A lysine on one helix of the target offers a positive charge to the starting binder, an anchor among asparagine and isoleucine neighbours. The target is a LysR family transcriptional regulator from Alphaproteobacteria, possibly just one domain of it, and the binder is a nanobody.

Target: MRCILNTNKKKLIKIRIQIKNEFYIGPGKILLLEKIGEKGSISKAAESIGLSYKKAWKLIDELNRYSSKKLVYAKSGGKGVRGSQLTNEGKTFINIFRNIESKLTKLTIKEKKDLESLFSDI

Starting nanobody: QVQLVESGGGLVQVGGSLRLSCVVSGSTFDTYIVGWYRQAPGKRREMVADITNIGIATYAGSVKGRFTISRDNAKKTSYLQMNNVKPEDTGVYYCRLFGLSDYWGQGTQVTVSS

A model of the two together, with the target as the first chain:
Amino acid sequence: MRCILNTNKKKLIKIRIQIKNEFYIGPGKILLLEKIGEKGSISKAAESIGLSYKKAWKLIDELNRYSSKKLVYAKSGGKGVRGSQLTNEGKTFINIFRNIESKLTKLTIKEKKDLESLFSDI
Amino acid sequence: QVQLVESGGGLVQVGGSLRLSCVVSGSTFDTYIVGWYRQAPGKRREMVADITNIGIATYAGSVKGRFTISRDNAKKTSYLQMNNVKPEDTGVYYCRLFGLSDYWGQGTQVTVSS
Repeated sequence: MRCILNTNKKKLIKIRIQIKNEFYIGPGKILLLEKIGEKGSISKAAESIGLSYKKAWKLIDELNRYSSKKLVYAKSGGKGVRGSQLTNEGKTFINIFRNIESKLTKLTIKEKKDLESLFSDI
Repeated sequence: QVQLVESGGGLVQVGGSLRLSCVVSGSTFDTYIVGWYRQAPGKRREMVADITNIGIATYAGSVKGRFTISRDNAKKTSYLQMNNVKPEDTGVYYCRLFGLSDYWGQGTQVTVSS
């Protein structure tokens, strides 16, 4: 139970933000986007986080359908449709989400003491 | 009301080093990605590097290993450390702040002489 190790602040909370009806953003979609930016490939990104390629594509398609501008697209001019990249909008989306997550984590650390007082550490 | 002011440009010899600074006022800085771009005469403006609010940097292939982008969110400042400069690095260097909005500085000239 990794969340029990509160000294690793990146896993203290999991947030899910409703953007539109039927469309939510959580840590899974954000992690996939980050890995695409790092790896330059949807296939390699999916592998690095334990997703099937088909599942990763479905998530990317959903993200691009709901977004006013594409967040990810395949490289078309570089030979091999295997490449992918984040758009500036994709980078911006990740940046906003991680900033929100950071602020909420800080607030949670500050306020969590009272909640913990209701439970035994042992 | 958002202002981006670049500084640190000038003349530098091939193989030398130069550090550019971009100070931002009038924004929440920490919600934006900071980018450095350059434009040589007769060429299109090209990305050099960008850095997220949490410090993840991306570089153009032509500068990777020679340039380092950094940011100090408390000072609302970004730095571009340019090492081992080449004649091809000559141009006007622009700071960019992008996110929900998109802001550009006026640029600072870098000239690499042999």

All structures and binding effects here come from computation, not measurement. Numbering is sequential, with no antibody scheme. That lysine, Lys91, forms a salt bridge with the binder's Asp50. Mutations are always in the binder, and the residues they contact are the target's. Each variant is built on and compared with the template, the best design so far.

## Position 52

The binder's Thr52 only grazes Asn95. Is T52I a good idea or a bad one for binding? A good one: predicted affinity rises, and this becomes the template. Ile52 packs against Lys91 and Ile94, probably because a larger nonpolar side chain can cover the isoleucine and the lysine's hydrocarbon stem.

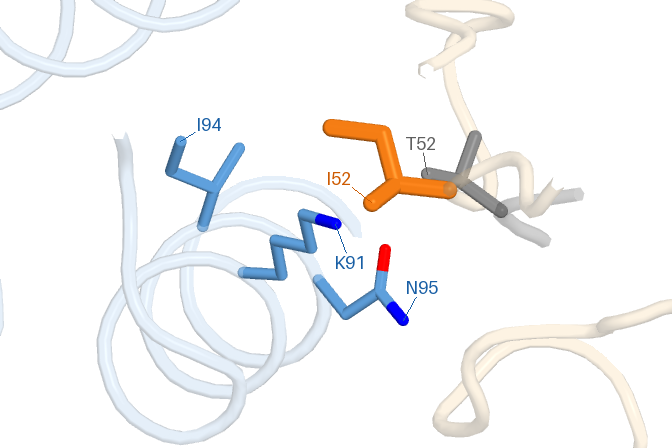
T52I beside the target's Lys91, Ile94 and Asn95, with the old side chain gray, the new one orange and target residues blue. In every panel, a dashed line is a polar contact in that particular model; the discussion ignores those that don't recur across predictions.

## Positions 30, 56 and 98

Asp30 brushes Asn95 and Asn99, Ile56 rests on Glu34, Gly37 and Glu38, and Phe98 lies against Asn88. Do D30N, I56H and F98E weaken or strengthen binding? They weaken it greatly in the model, which finds no reliable pose. Replacing hydrophobic side chains with polar ones may be the cost.

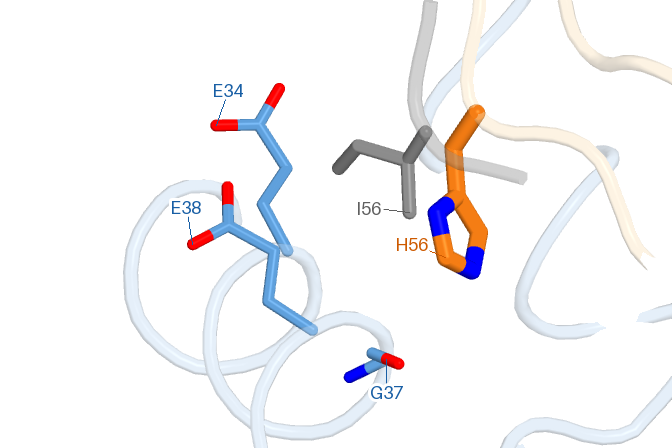
I56H with the target's Glu34, Gly37 and Glu38.

## Positions 33, 54 and 56

Ile33 meets Asn88 and Lys91, Ile54 meets Glu34 and Arg98, and Ile56 covers Glu34, Gly37 and Glu38. Is the I33N, I54K, I56Y variant tighter or looser? Far looser, by prediction, with no convincing complex. Lost isoleucine packing is a plausible cause, though no one mutation can be blamed.

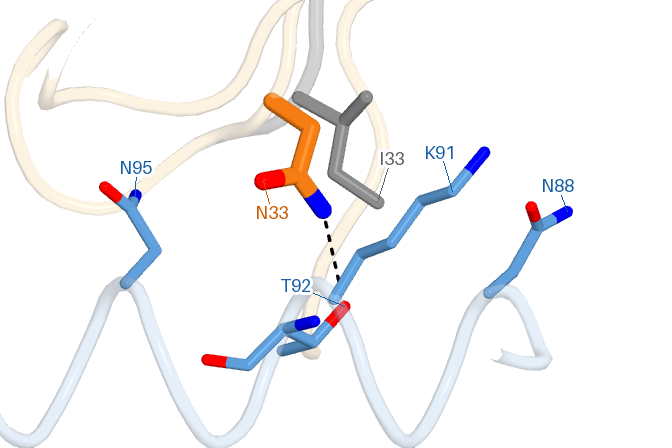
I33N with the target's Asn88, Lys91, Thr92 and Asn95.

## Positions 32, 56 and 58

Tyr32's backbone hydrogen-bonds to Asn95, Ile56 sits on its glutamate patch, and Thr58 skims Gln85 and Lys91. What do Y32T, I56K and T58L do to the interaction? They tighten it in the model, giving a new template. Lys56 forms a salt bridge with Glu34, and Leu58 takes over Gly37 and Glu38, while Thr32 hardly reaches Asn95. Charge pairing and fresh packing may share the credit.

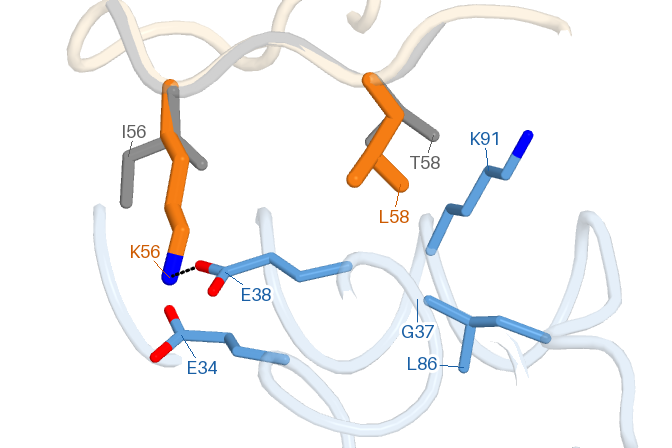
I56K and T58L near the target's Glu34, Gly37 and Glu38, with the old binder laid onto the new pose.

## Position 58

Leu58 leans on Gly37 and Glu38. Does binding rise with the reversal L58T? No, it is predicted to fall. Threonine only brushes Gly37, suggesting that this template needs leucine's reach.

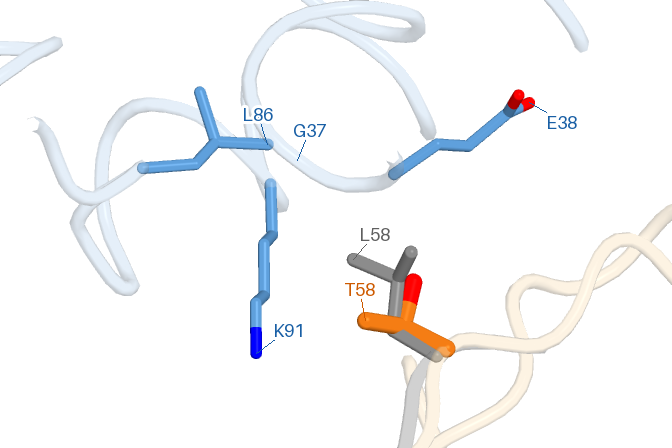
L58T with the target's Gly37, Glu38, Leu86 and Lys91.

## Positions 54, 56 and 100

Ile54 contacts Arg98, Lys56 pairs with Glu34, and Leu100 contacts Ile96. Is the I54T, K56I, L100Y variant predicted to bind more strongly? No, it appears weaker. All those partners stay in contact, and Tyr100 adds a hydrogen bond to Asn99, but the Glu34 salt bridge goes, which may contribute.

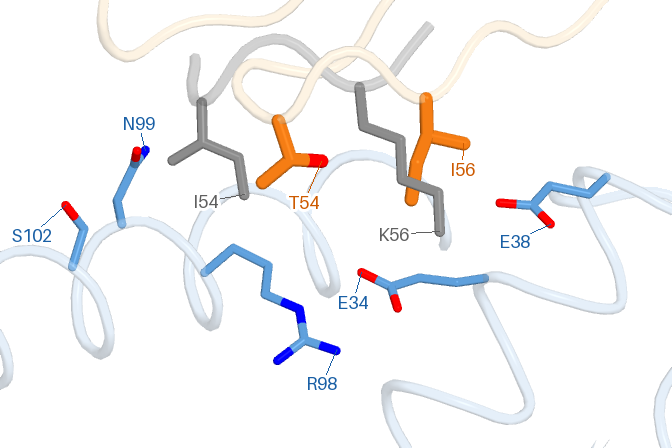
K56I and I54T near the target's Glu34, Glu38 and Arg98.

## Positions 33, 53 and 54

Ile33 packs against Lys91 and Asn95, Asn53 hydrogen-bonds to Asn95 and Asn99, and Ile54 touches Arg98. Are I33T, N53S and I54T a good idea? A very bad one, computationally: no dependable pose emerges. Shrinking these side chains together may leave too little contact.

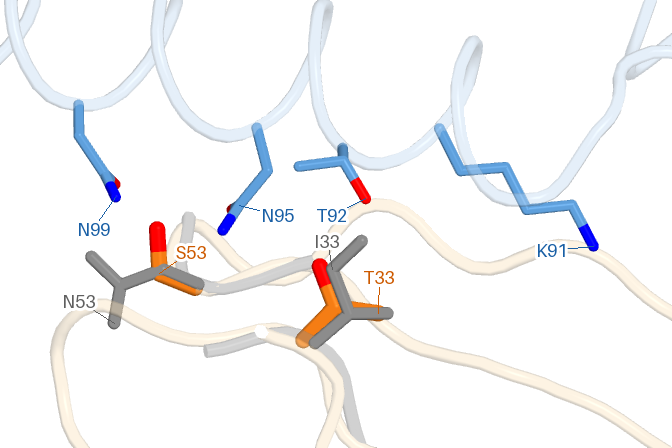
N53S and I33T near the target's Lys91, Asn95 and Asn99, with the variant laid onto the earlier pose.

## Position 33

Ile33 still lies across Lys91 and Asn95. Does I33T alone weaken or strengthen binding? It weakens predicted binding. The nanobody docks differently, with Thr33 hydrogen-bonded to Asn95 and Asn99. On this template, those bonds apparently do not repay the lost packing.

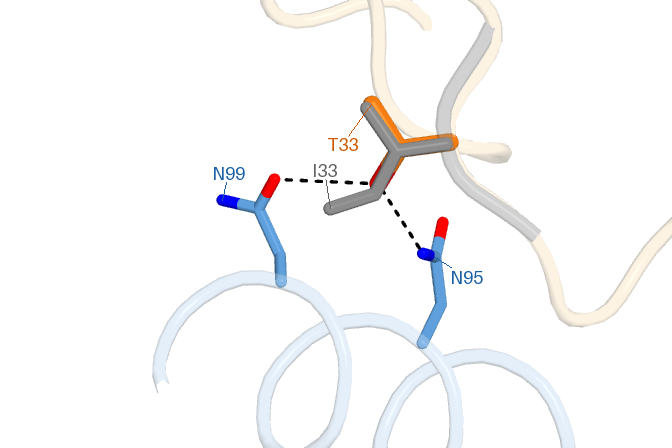
I33T with the target's Asn95 and Asn99, the old binder laid onto the new pose.

## Positions 32, 33 and 53

Thr32 grazes Asn95, Ile33 covers Lys91 and Asn95, and Asn53 bonds to Asn95 and Asn99. Is the T32Y, I33T, N53S variant tighter or looser? Much looser in the model, with no credible pose. It shares I33T and N53S with an earlier steep drop, so this template may tolerate that pair poorly.

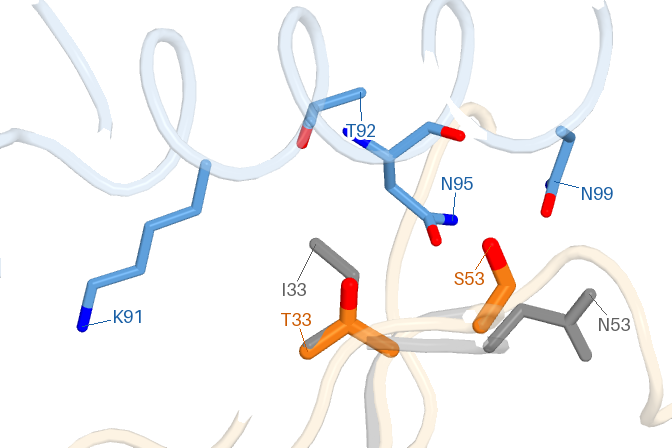
I33T and N53S near the target's Lys91, Asn95 and Asn99, with the variant laid onto the earlier pose.

## Positions 30, 56 and 96

Asp30 and Arg96 lightly touch the target's Asn99 and Asn88, respectively, and Lys56 pairs with Glu34. What do D30L, K56Y and R96S do? They sharply loosen the computed interaction, leaving no trustworthy pose. Tyrosine cannot form the salt bridge, but the other mutations could matter too.

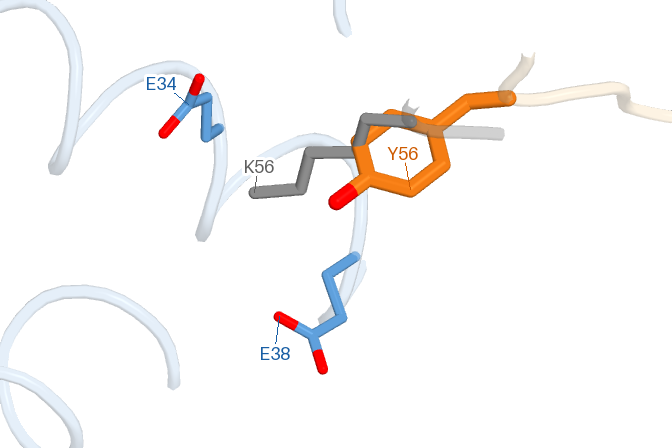
K56Y with the target's Glu34 and Glu38.

## Positions 33, 96 and 100

Ile33 contacts Lys91 and Asn95, Arg96 skims Asn88, and Leu100 rests on the target's Ile96. Does binding rise after I33P, R96L and L100M? No, the prediction falls steeply. Pro33 keeps only Asn95, Met100 scarcely reaches Ile96, and the binder's Asn53 loses its backbone bond to Asn95. Proline may distort its loop while packing thins elsewhere.

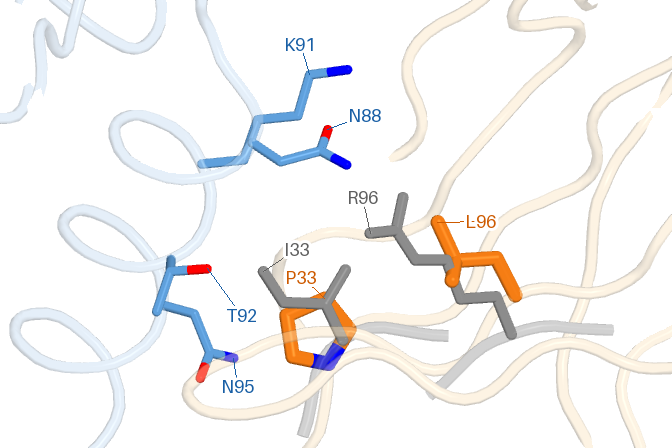
I33P and R96L with the target's Asn88, Lys91, Thr92 and Asn95.

## Position 54

Ile54 lies against Arg98. Is the I54H variant predicted to bind more strongly? No, it appears weaker. Histidine keeps that contact, but the binder's Ile52, Asn53 and Lys56 each lose packing, so the ring may unsettle its neighbours.

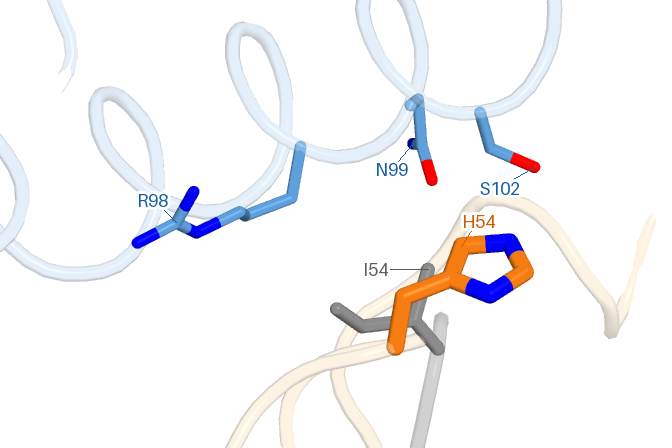
I54H with the target's Arg98, Asn99 and Ser102.

## Positions 31, 54 and 99

Thr31's backbone bonds to Asn95, Ile54 meets Arg98, and Gly99 just reaches Thr92. Are T31Y, I54V and G99Y a good idea? No, predicted binding plunges and no pose is convincing. Tyrosines may be too bulky for places that held small residues.

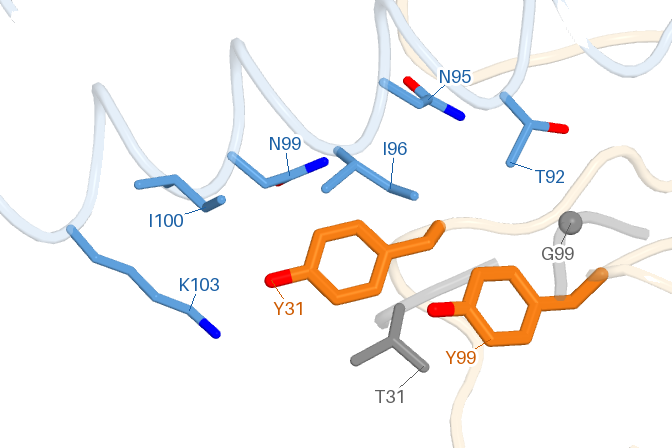
T31Y and G99Y near the target's Thr92, Asn95, Ile96 and Asn99.

## Positions 33, 56 and 58

Ile33 packs against Lys91 and Asn95, Lys56 pairs with Glu34, and Leu58 covers Gly37 and Glu38. Do I33T, K56I and L58T weaken or strengthen binding? They strengthen it in the model, and this becomes the template. Thr33 hydrogen-bonds to Asn95, Ile56 regains Glu34, Gly37 and Glu38, and Thr58 makes only glancing contacts. The binder's Thr31 now packs against Ile96 and Asn99.

I33T and L58T each lowered predicted binding alone, so the combination seems to matter. Perhaps Ile56 makes leucine unnecessary by covering the same patch.

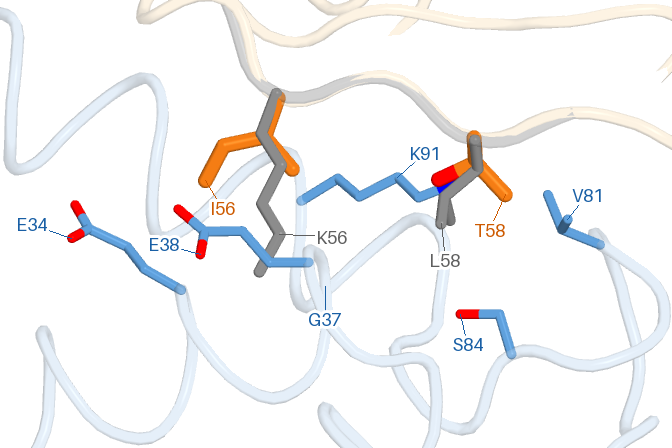
K56I and L58T near the target's Glu34, Gly37 and Glu38, with the old binder laid onto the new pose.

## Position 53

Asn53 packs against Asn95 and hydrogen-bonds to it through both backbone and side chain. Is the N53S variant tighter or looser? Neither: predicted affinity about matches the template, which stays. Serine also packs and bonds there, apparently doing the same job.

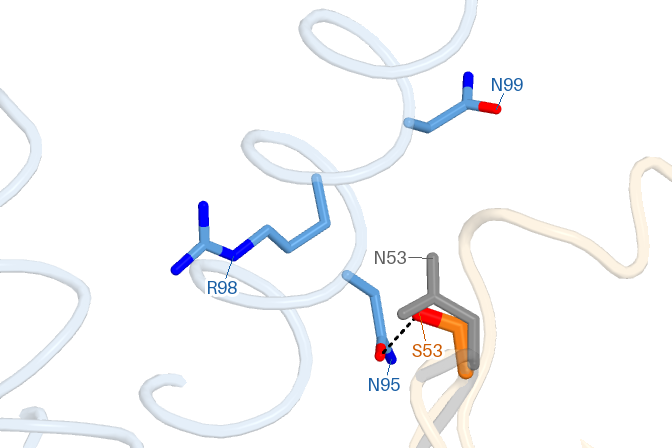
N53S with the target's Asn95, Arg98 and Asn99.

## Position 52 again

Ile52 covers Lys91 and Ile94. What does I52L do to the interaction? Nothing notable in the model, and the template stays. Leucine keeps both contacts and adds Asn95, suggesting that nonpolar bulk matters more than branching.

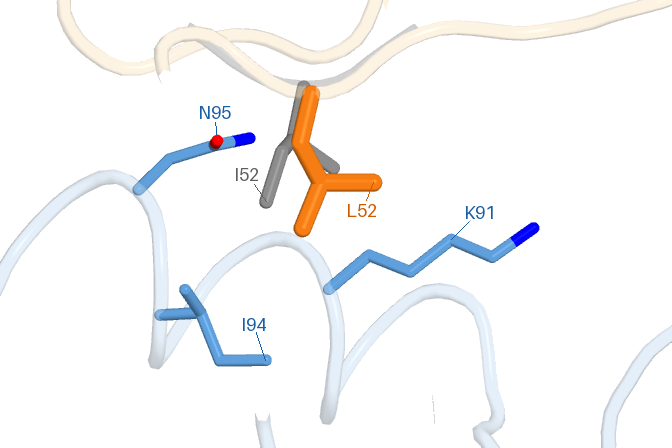
I52L with the target's Lys91, Ile94 and Asn95.

## Position 53 again

Asn53's side chain hydrogen-bonds to the backbone of Asn95. Does binding rise after N53Y? No, it is predicted to fall. Tyrosine keeps the packing and the bond from its own backbone, but makes no side-chain hydrogen bond, which asparagine and serine both supply. That is the likely cost.

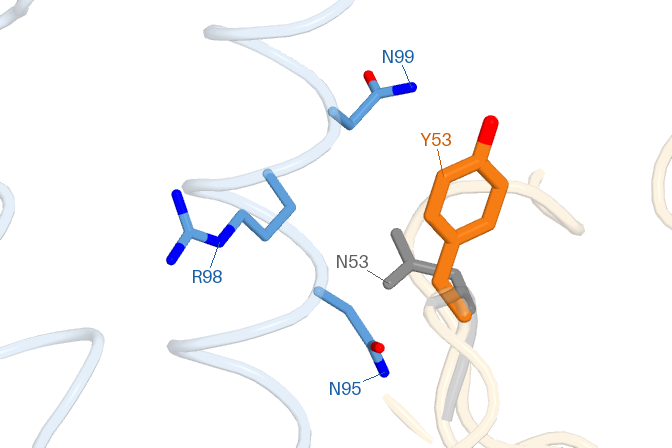
N53Y with the target's Asn95, Arg98 and Asn99.

## Positions 50, 52 and 56

Asp50 pairs with Lys91, Ile52 covers Lys91 and Ile94, and Ile56 spans Glu34, Gly37 and Glu38. Is the D50M, I52P, I56L variant predicted to bind more strongly? No, it appears far weaker, without a reliable pose. Methionine cannot form the salt bridge and proline may bend the loop, though their effects cannot be separated.

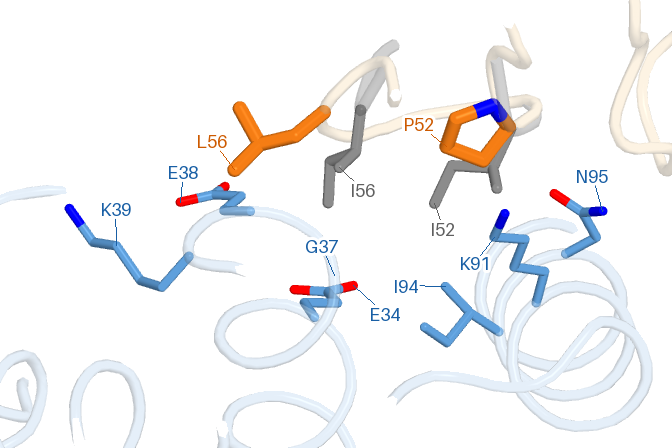
I56L and I52P near the target's Glu34, Glu38, Lys91 and Ile94, with the variant laid onto the earlier pose.

## What the target wants

The best design is the I33T, K56I, L58T variant, which differs from the start by Y32T, I33T and T52I. It is predicted to bind far better than the start, with moderate confidence in its interface.

Final nanobody: QVQLVESGGGLVQVGGSLRLSCVVSGSTFDTTTVGWYRQAPGKRREMVADIINIGIATYAGSVKGRFTISRDNAKKTSYLQMNNVKPEDTGVYYCRLFGLSDYWGQGTQVTVSS

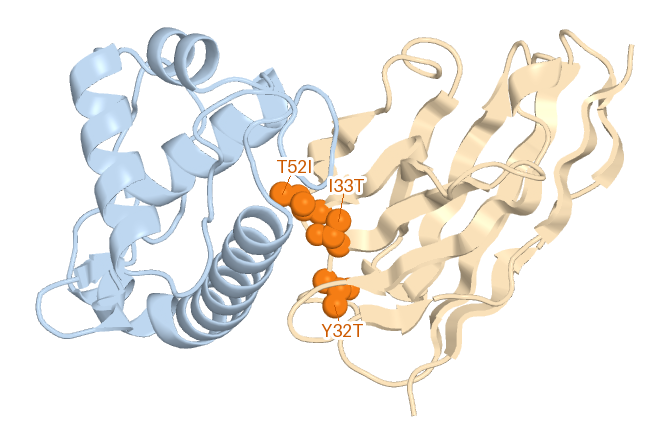
The final complex, target pale blue and binder pale orange, with side chains that differ from the start as orange spheres.

The predictions favor hydrogen bonds around the target's Asn95, supplied by the backbone at binder position 32, threonine at 33, and asparagine or serine at 53. Beside them, they favor isoleucine or leucine at 52 against Lys91 and Ile94, and isoleucines at 54 and 56 over Arg98, Glu34, Gly37 and Glu38. The binder's Asp50 salt bridge and its Phe98 and Leu100 packing persist, though none is tested alone.

Positions 33, 56 and 58 are best chosen together: Thr33 is favored with Ile56 and Thr58, but not with Lys56 and Leu58. The predictions disfavor tyrosine at 53 and histidine at 54 and, less certainly because they come with other mutations, rings at 56 and prolines at 33 or 52.